The target is an S-protein homolog from Saponaria officinalis.

Target sequence: MRLLYQLISCLILAMVFAPSYVNCSSWWPWIRYHVAVTNWMPSETLETHCFFEHDKHDRNIPVYENLTWSFKTQFLTGVTYHCDIYRLNMHIRFIAFEDSTYFIDGRCGGRHCFWNATKEGIALKNLNTGEYVLAQIWRSRENEEDKQTIDLKIPKIS

Starting minibinder: LTRAELDAEFAKLEAEYNRISQMDEDDDDYWRRIARLEGRSAQIINLAEDRSYAYYLYRRFTRRQ

Folding the sequences together gives this model.
Amino acid sequence: MRLLYQLISCLILAMVFAPSYVNCSSWWPWIRYHVAVTNWMPSETLETHCFFEHDKHDRNIPVYENLTWSFKTQFLTGVTYHCDIYRLNMHIRFIAFEDSTYFIDGRCGGRHCFWNATKEGIALKNLNTGEYVLAQIWRSRENEEDKQTIDLKIPKIS
Amino acid sequence: LTRAELDAEFAKLEAEYNRISQMDEDDDDYWRRIARLEGRSAQIINLAEDRSYAYYLYRRFTRRQ
């Protein structure tokens, strides 16, 4: 749907305004997005690994610091970043960016996506409301091997 | 941090945000500086004597952005 919509929109604009007037490649592929993962823990460093294909962003995030990166979405392919965060015996895995209307417009609300790691879990700031929405909770690594099919575990650390 | 100190710290955050907001959003350094304000906010809140007041200031600061 998104790819087809983009192609149809560009073709319509080119037919209405002539090719020399419309440059679709410079209109879409230059939109830049930014993601930050901020460590709100008061005394713990967060071992963080974020990646999409071969683009990797790794940091042991010190207290109150961030892991940040920027990228442009590709015209014909989607961009999806996954992150793994480790602290003590706890782990979170989440989708830090998804090239979809639901994520970009609905959950992130803009081009700057702020993730906040706290004792409760990882939360995403919704730029439309200014509020953080909890997306994932911490899972015990001891239980991950026993519960690969169903996750009923509530984090033990508040 | 006392309420007076919290007011001062969030005033510094607002001043920094205003300076950053004058930069080109496509500047590589723009995003990094914006994200740093989140970390500073977290630190201020964790050091606050009155956390409810600190969160009030933080929500006000965040909504103005």
């Amino acid at each position: 749907m998104r790819l087809l919509y983009q192609l149809i929109s560009c073709l319509i604009l080119a037919m209405v305004f002539a090719p020399s007037y419309v440059n679709c490649s410079s209109w879409w592929p230059w939109i830049r997005y930014h993601v930050a993962v901020t460590n709100w823990m008061p005394s713990e460093t967060l071992e963080t690994h974020c990646f999409f294909e071969h683009d990797k962003h790794d940091r042991n995030i010190p207290v109150y610091e961030n892991l940040t990166w920027s990228f442009k979405t590709q015209f014909l392919t989607g961009v999806t970043y996954h992150c793994d965060i480790y602290r003590l015996n706890m782990h979170i895995r989440f989708i830090a960016f998804e090239d979809s209307t639901y994520f970009i417009d609905g959950r992130c609300g803009g081009r700057h996506c702020f993730w906040n790691a706290t004792k409760e879990g990882i939360a995403l700031k919704n730029l439309n409301t200014g509020e953080y929405v909890l997306a994932q909770i911490w899972r015990s690594r001891e239980n991950e091997e026993d519960k690969q099919t169903i996750d009923l575990k509530i984090p033990k650390i508040s | 941090l006392t309420r007076a100190e919290l007011d001062a710290e969030f005033a510094k955050l607002e001043a920094e945000y205003n300076r950053i907001s004058q930069m080109d959003e496509d500047d590589d350094d723009y995003w990094r500086r914006i994200a740093r304000l989140e970390g500073r906010s977290a630190q201020i809140i964790n050091l606050a004597e009155d956390r409810s007041y600190a969160y009030y200031l933080y929500r006000r600061f965040t909504r103005r952005q």

All structures here come from models, and every effect on binding is predicted from them rather than measured.

The first variant is A42->I, in the binder's second helix, where alanine rests against the target's W40 and Y64. The predicted effect is strongly negative. The complex can no longer be modelled with confidence, perhaps because a branched side chain needs more room than these aromatic rings leave.

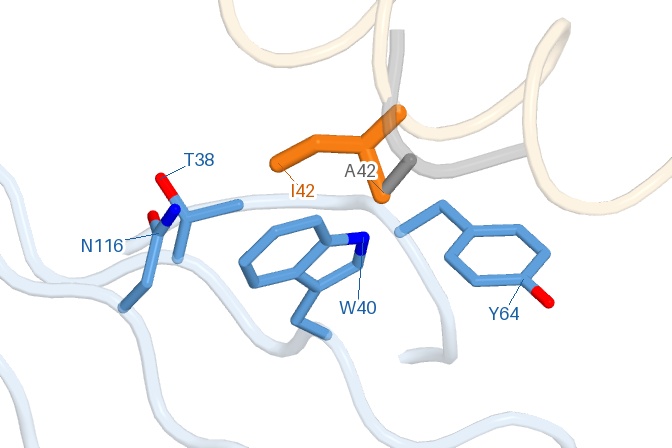
A42->I near target T38, W40, Y64 and N116, with the old side chain in gray, the new one in orange and target residues in blue. Here and below, any dashes link polar atoms that lie close in one sampled model; the discussion ignores those that don't recur across predictions.

Next door, binder Q43 lies against target Y64. With Q43->I, the modelled interaction gets weaker. Isoleucine still touches Y64, and binder Q65 gains a hydrogen bond to target K125. A long, flexible side chain with a polar tip may suit this spot better than a branched, greasy one.

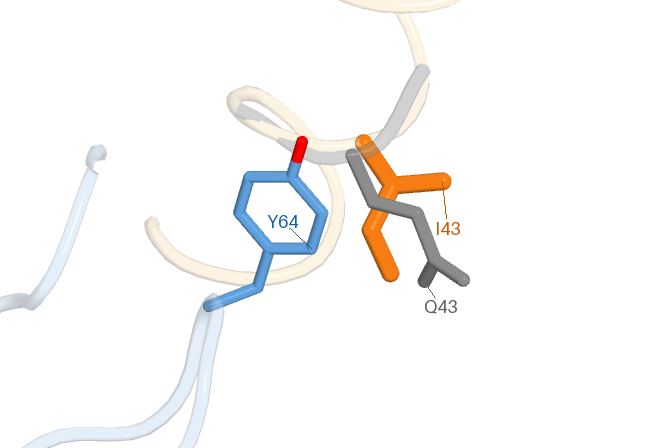
Q43->I beside target Y64.

A42->F replaces the methyl group facing target W40 and Y64 with an aromatic ring. The modelled interface deteriorates sharply. No reliable placement emerges, and crowding is again a plausible cause.

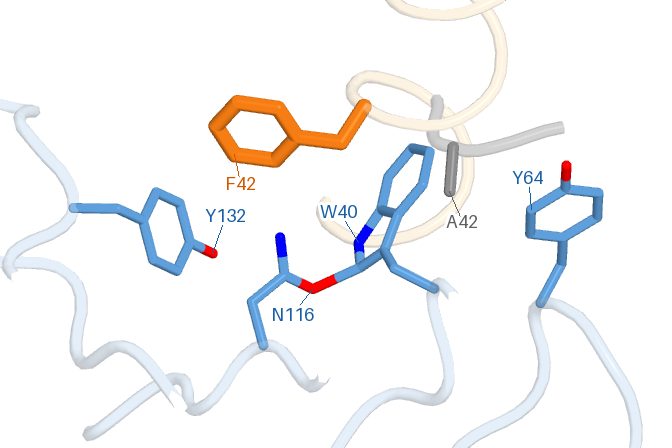
A42->F with target W40, Y64, N116 and Y132.

One helical turn along, binder I45 also leans on target W40. Trimming it with I45->A is predicted to be highly deleterious. The binder's position becomes uncertain, possibly because alanine is too short to cover the tryptophan.

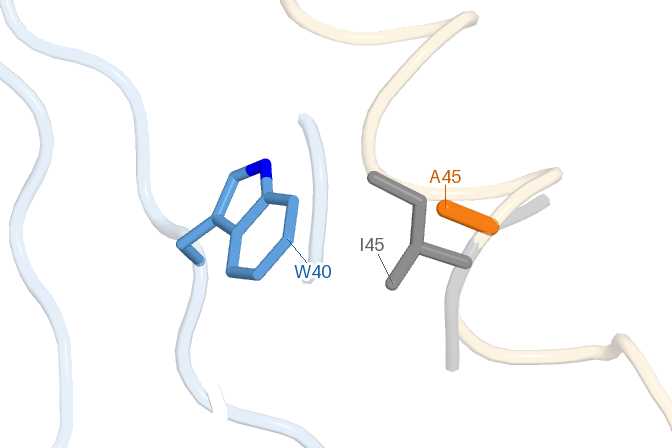
I45->A next to target W40.

I45->M offers target W40 a longer, unbranched hydrophobic partner. This is predicted to weaken binding greatly. The model again fails to settle on an arrangement, suggesting that isoleucine's shape matters as well as its hydrophobicity.

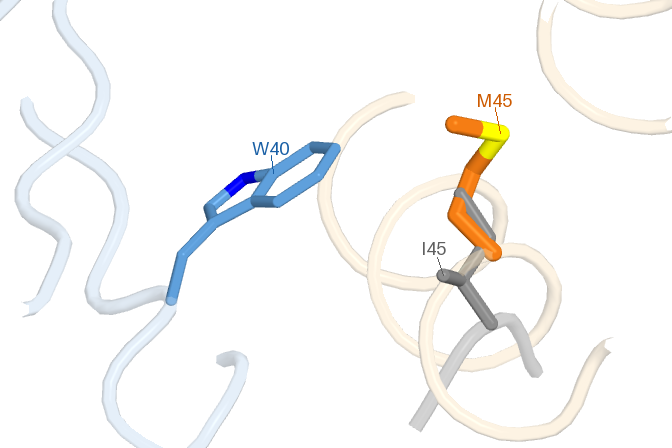
I45->M next to target W40.

Binder E38, in the second helix, lies along target F114, forms a salt bridge with K125 and hydrogen-bonds to Y132. For E38->M, the predicted effect is strongly negative. The resulting complex is too uncertain to read, but methionine has no carboxylate, and the loss of those polar bonds is a likely explanation.

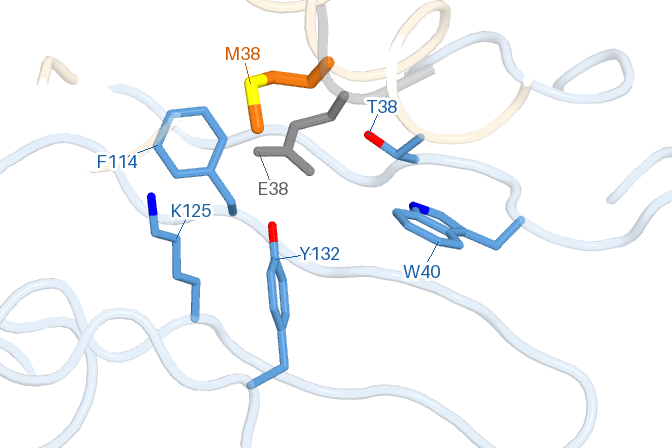
E38->M among target T38, W40, F114, K125 and Y132.

G39->N adds a side chain where the binder only grazes target T38, Y64 and N66. The modelled interaction gets much weaker, and no dependable binding geometry is found. Glycine may be what lets the helix approach the target's strands so closely.

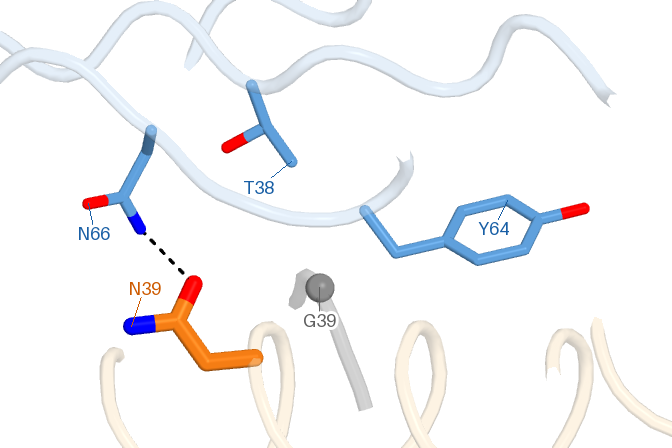
G39->N facing target T38, Y64 and N66.

A42->Q tries a flexible polar side chain against target W40 and Y64. It is predicted to be highly deleterious and leaves the docking unresolved. Hydrophobic and polar replacements have now both fared poorly here, which points to size as the problem.

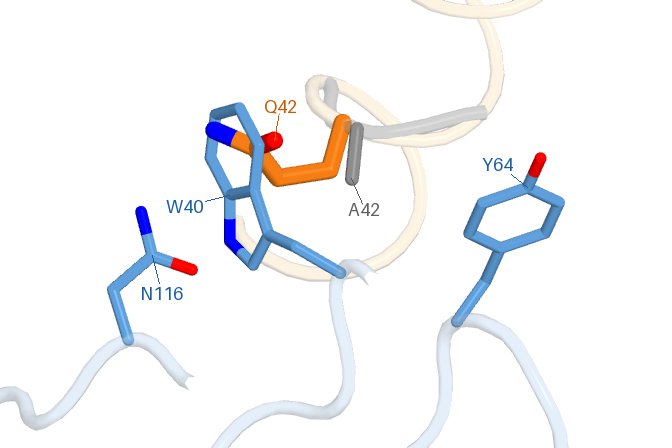
A42->Q, laid onto the earlier design's pose, with target W40, Y64 and N116.

Q43->R lengthens the binder residue lying on target Y64 and gives it a positive charge. The modelled interface improves greatly, and this variant replaces the starting design as the baseline. Arginine keeps the Y64 contact, while binder E38 now also touches target T38. These small changes hardly explain so large a gain, though arginine's long chain and flat, charged tip can pair with a tyrosine ring in ways isoleucine cannot.

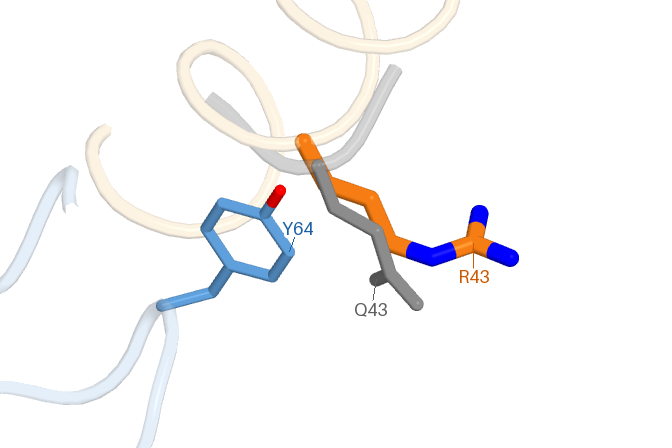
Q43->R beside target Y64.

Early in the second helix, binder W31 nestles among target H34, V35, A36, T68, H112 and F114, and in the current baseline it hydrogen-bonds to the V35 backbone. W31->F is predicted to be beneficial and joins R43 in the baseline. Phenylalanine keeps the same neighbours without the hydrogen bond. New hydrogen bonds link binder E25 to target H112 and binder D26 to target H34, both through backbone atoms, and binder D28 also bonds to H34. Binder D26 loses a salt bridge to target R32, and the contact between binder E38 and target T38 disappears. The smaller ring may let the adjoining loop settle closer to the target.

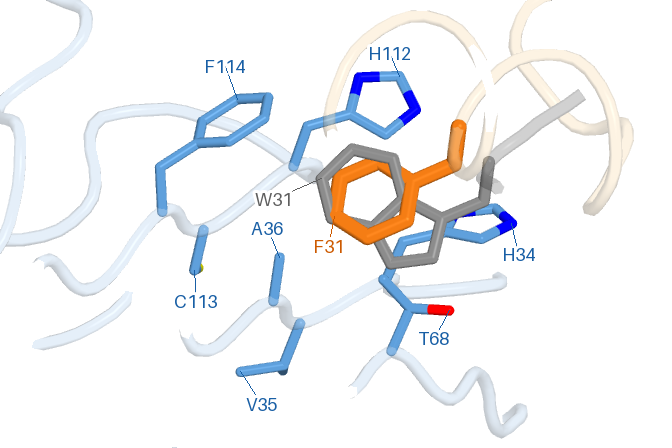
W31->F among target H34, V35, A36, T68, H112, C113 and F114.

E38->I puts a branched hydrophobe in place of the glutamate that engages target F114, K125 and Y132. The modelled interaction gets far weaker. Isoleucine touches target T38 and F114, but the bonds to K125 and Y132 are gone. Binder Y58 also loses its hydrogen bond to target Y132, as does binder D26 to target H34. A new salt bridge from binder D26 to target R111 and a backbone hydrogen bond between binder T62 and target K125 apparently cannot compensate.

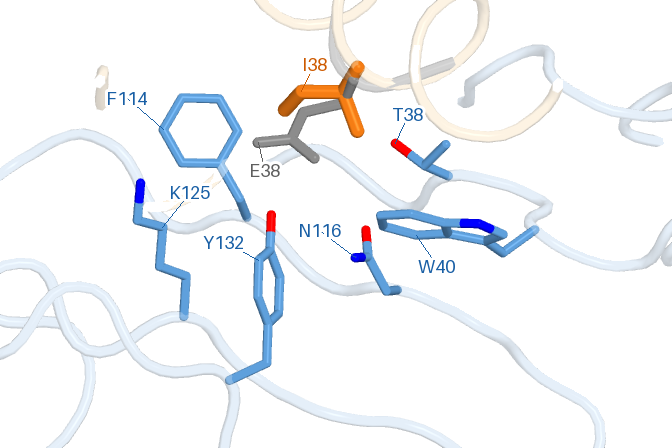
E38->I with target T38, W40, F114, N116, K125 and Y132.

E25->K reverses the charge of a binder loop residue that shares a backbone hydrogen bond with target H112. The mutation is predicted to be neutral and is not kept. The bond persists, probably because it does not depend on this side chain.

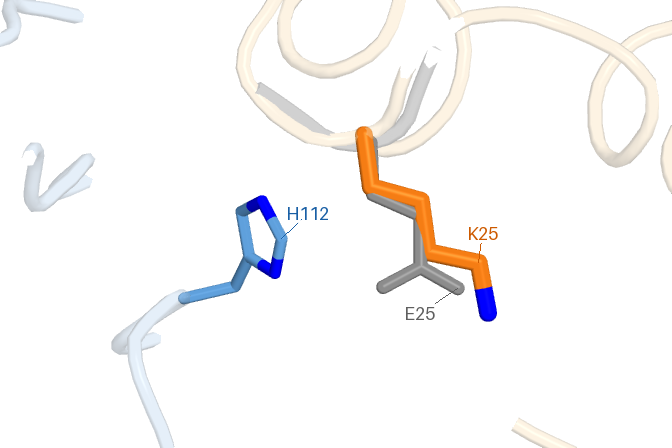
E25->K near target H112.

E38->A cuts back the side chain reaching to target F114, K125 and Y132. The modelled interface deteriorates severely. Alanine only brushes target T38 and W40. Binder T62 comes to rest on target Y132, but binder Y58 again loses its hydrogen bond to that tyrosine. Together with methionine and isoleucine, this suggests that the carboxylate anchors a polar network that nonpolar contact cannot replace.

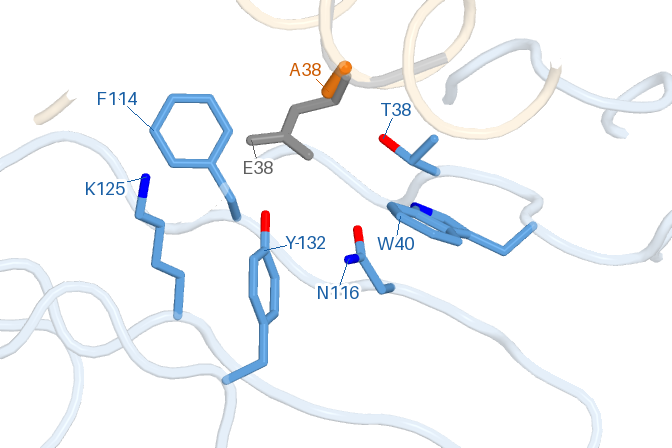
E38->A with target T38, W40, F114, N116, K125 and Y132.

A42->H brings a polar ring to the site beside target W40 and Y64. The predicted effect is negative. Histidine contacts target W40, N116 and Y132 and hydrogen-bonds to N116, but leaves Y64. Binder Y55 now meets W40, while binder N46 loses its bond to the W40 backbone and binder Y58 loses its hold on W40 and its bond to Y132. The ring seems to gain its contacts by displacing its neighbours, with the N116 bond perhaps softening the cost.

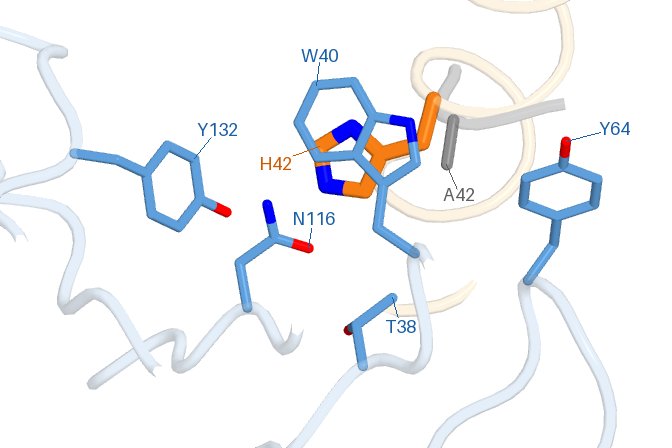
A42->H among target T38, W40, Y64, N116 and Y132.

Binder R32, in the second helix, makes only glancing contact with target T68. With R32->N, the modelled interaction is essentially unchanged, and the baseline keeps arginine. Asparagine forms a hydrogen bond to T68, but such a bond may do little more than replace one to water.

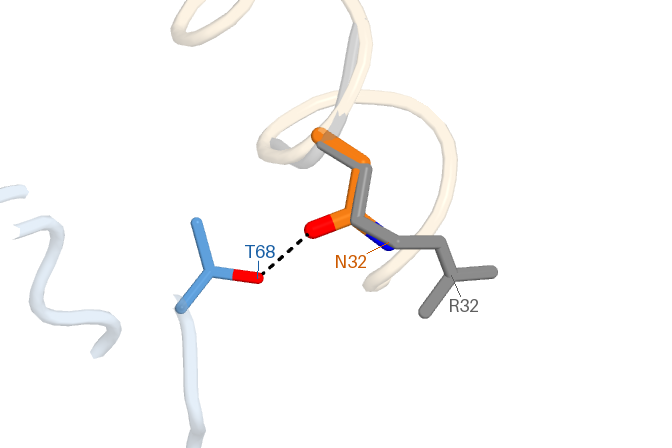
R32->N near target T68.

Y30->S removes a binder ring that rests on target H112. It is predicted to be neutral, so the baseline stands. Serine makes no lasting contact with the target, suggesting that the tyrosine contributes little.

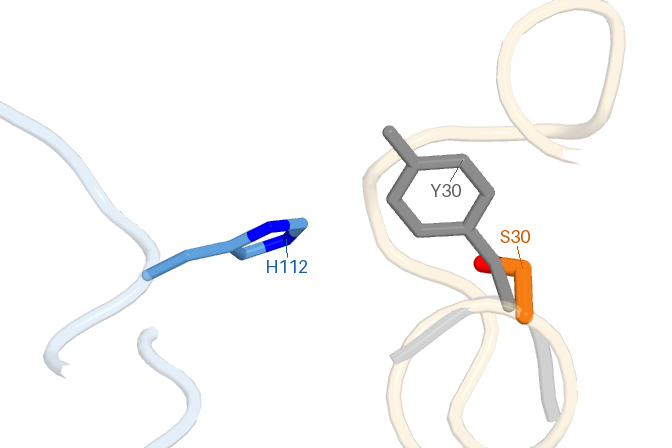
Y30->S near target H112.

Binder A35, in the second helix, shares a backbone hydrogen bond with target N66. A35->Y is predicted to weaken binding drastically. The model cannot place the binder reliably, and the close approach needed for that bond probably leaves no space for a tyrosine.

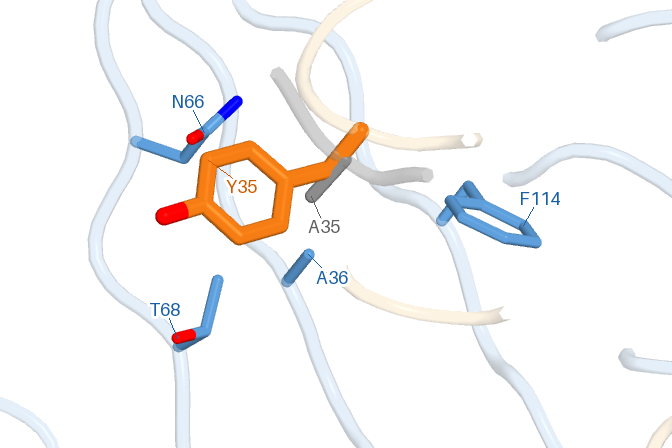
A35->Y with target A36, N66, T68 and F114.

A42->F is now tested on the baseline carrying F31 and R43, where alanine still sits against target W40 and Y64. The predicted effect is strongly negative. This time the contacts can be read: the ring touches target T38, W40, Y64, N116 and Y132. Binder N46 trades its bond to the W40 backbone for another hydrogen bond to that residue, while binder D28 loses its bond to target H34 and binder D26 gains a salt bridge to target R111. The added bulk appears to shift the binder, outweighing the extra contact.

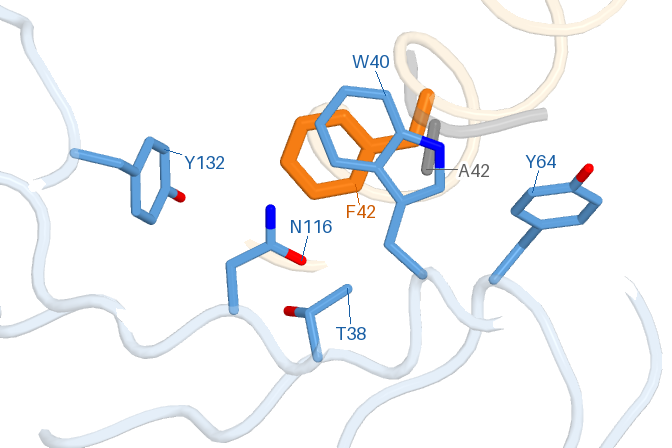
A42->F on the updated baseline, with target T38, W40, Y64, N116 and Y132.

The best design overall carries Q43->R and W31->F. Its interface is modelled with confidence, and it is predicted to bind much more strongly than the starting design.

Final sequence: LTRAELDAEFAKLEAEYNRISQMDEDDDDYFRRIARLEGRSARIINLAEDRSYAYYLYRRFTRRQ

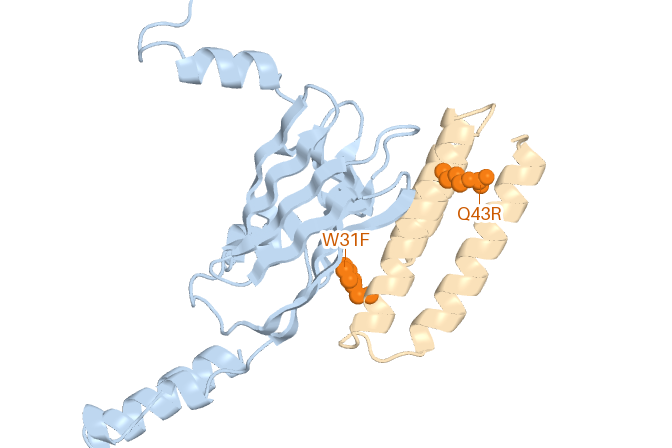
The final complex, with the target in pale blue, the binder in pale orange and the side chains that differ from the start as orange spheres.

For this target, the predictions favor a helix lying close against the strands and the W40 loop. On the binder, they favor phenylalanine over tryptophan at 31, in the patch around target H34 and F114; glutamate at 38, bonded to target K125 and Y132; arginine at 43, on target Y64; and isoleucine at 45, on target W40. Binder I34, N46 and Y58 complete the modelled contacts with target F114, W40, Y64 and Y132, though none was mutated. Binder positions 25, 30 and 32 each tolerate the substitution tried.

The predictions argue against enlarging binder A35, G39 or A42, making position 38 nonpolar, putting isoleucine at 43, or swapping I45 for alanine or methionine. Above all, they favor small residues where the helix runs closest to the target, even when a larger one would touch more of it.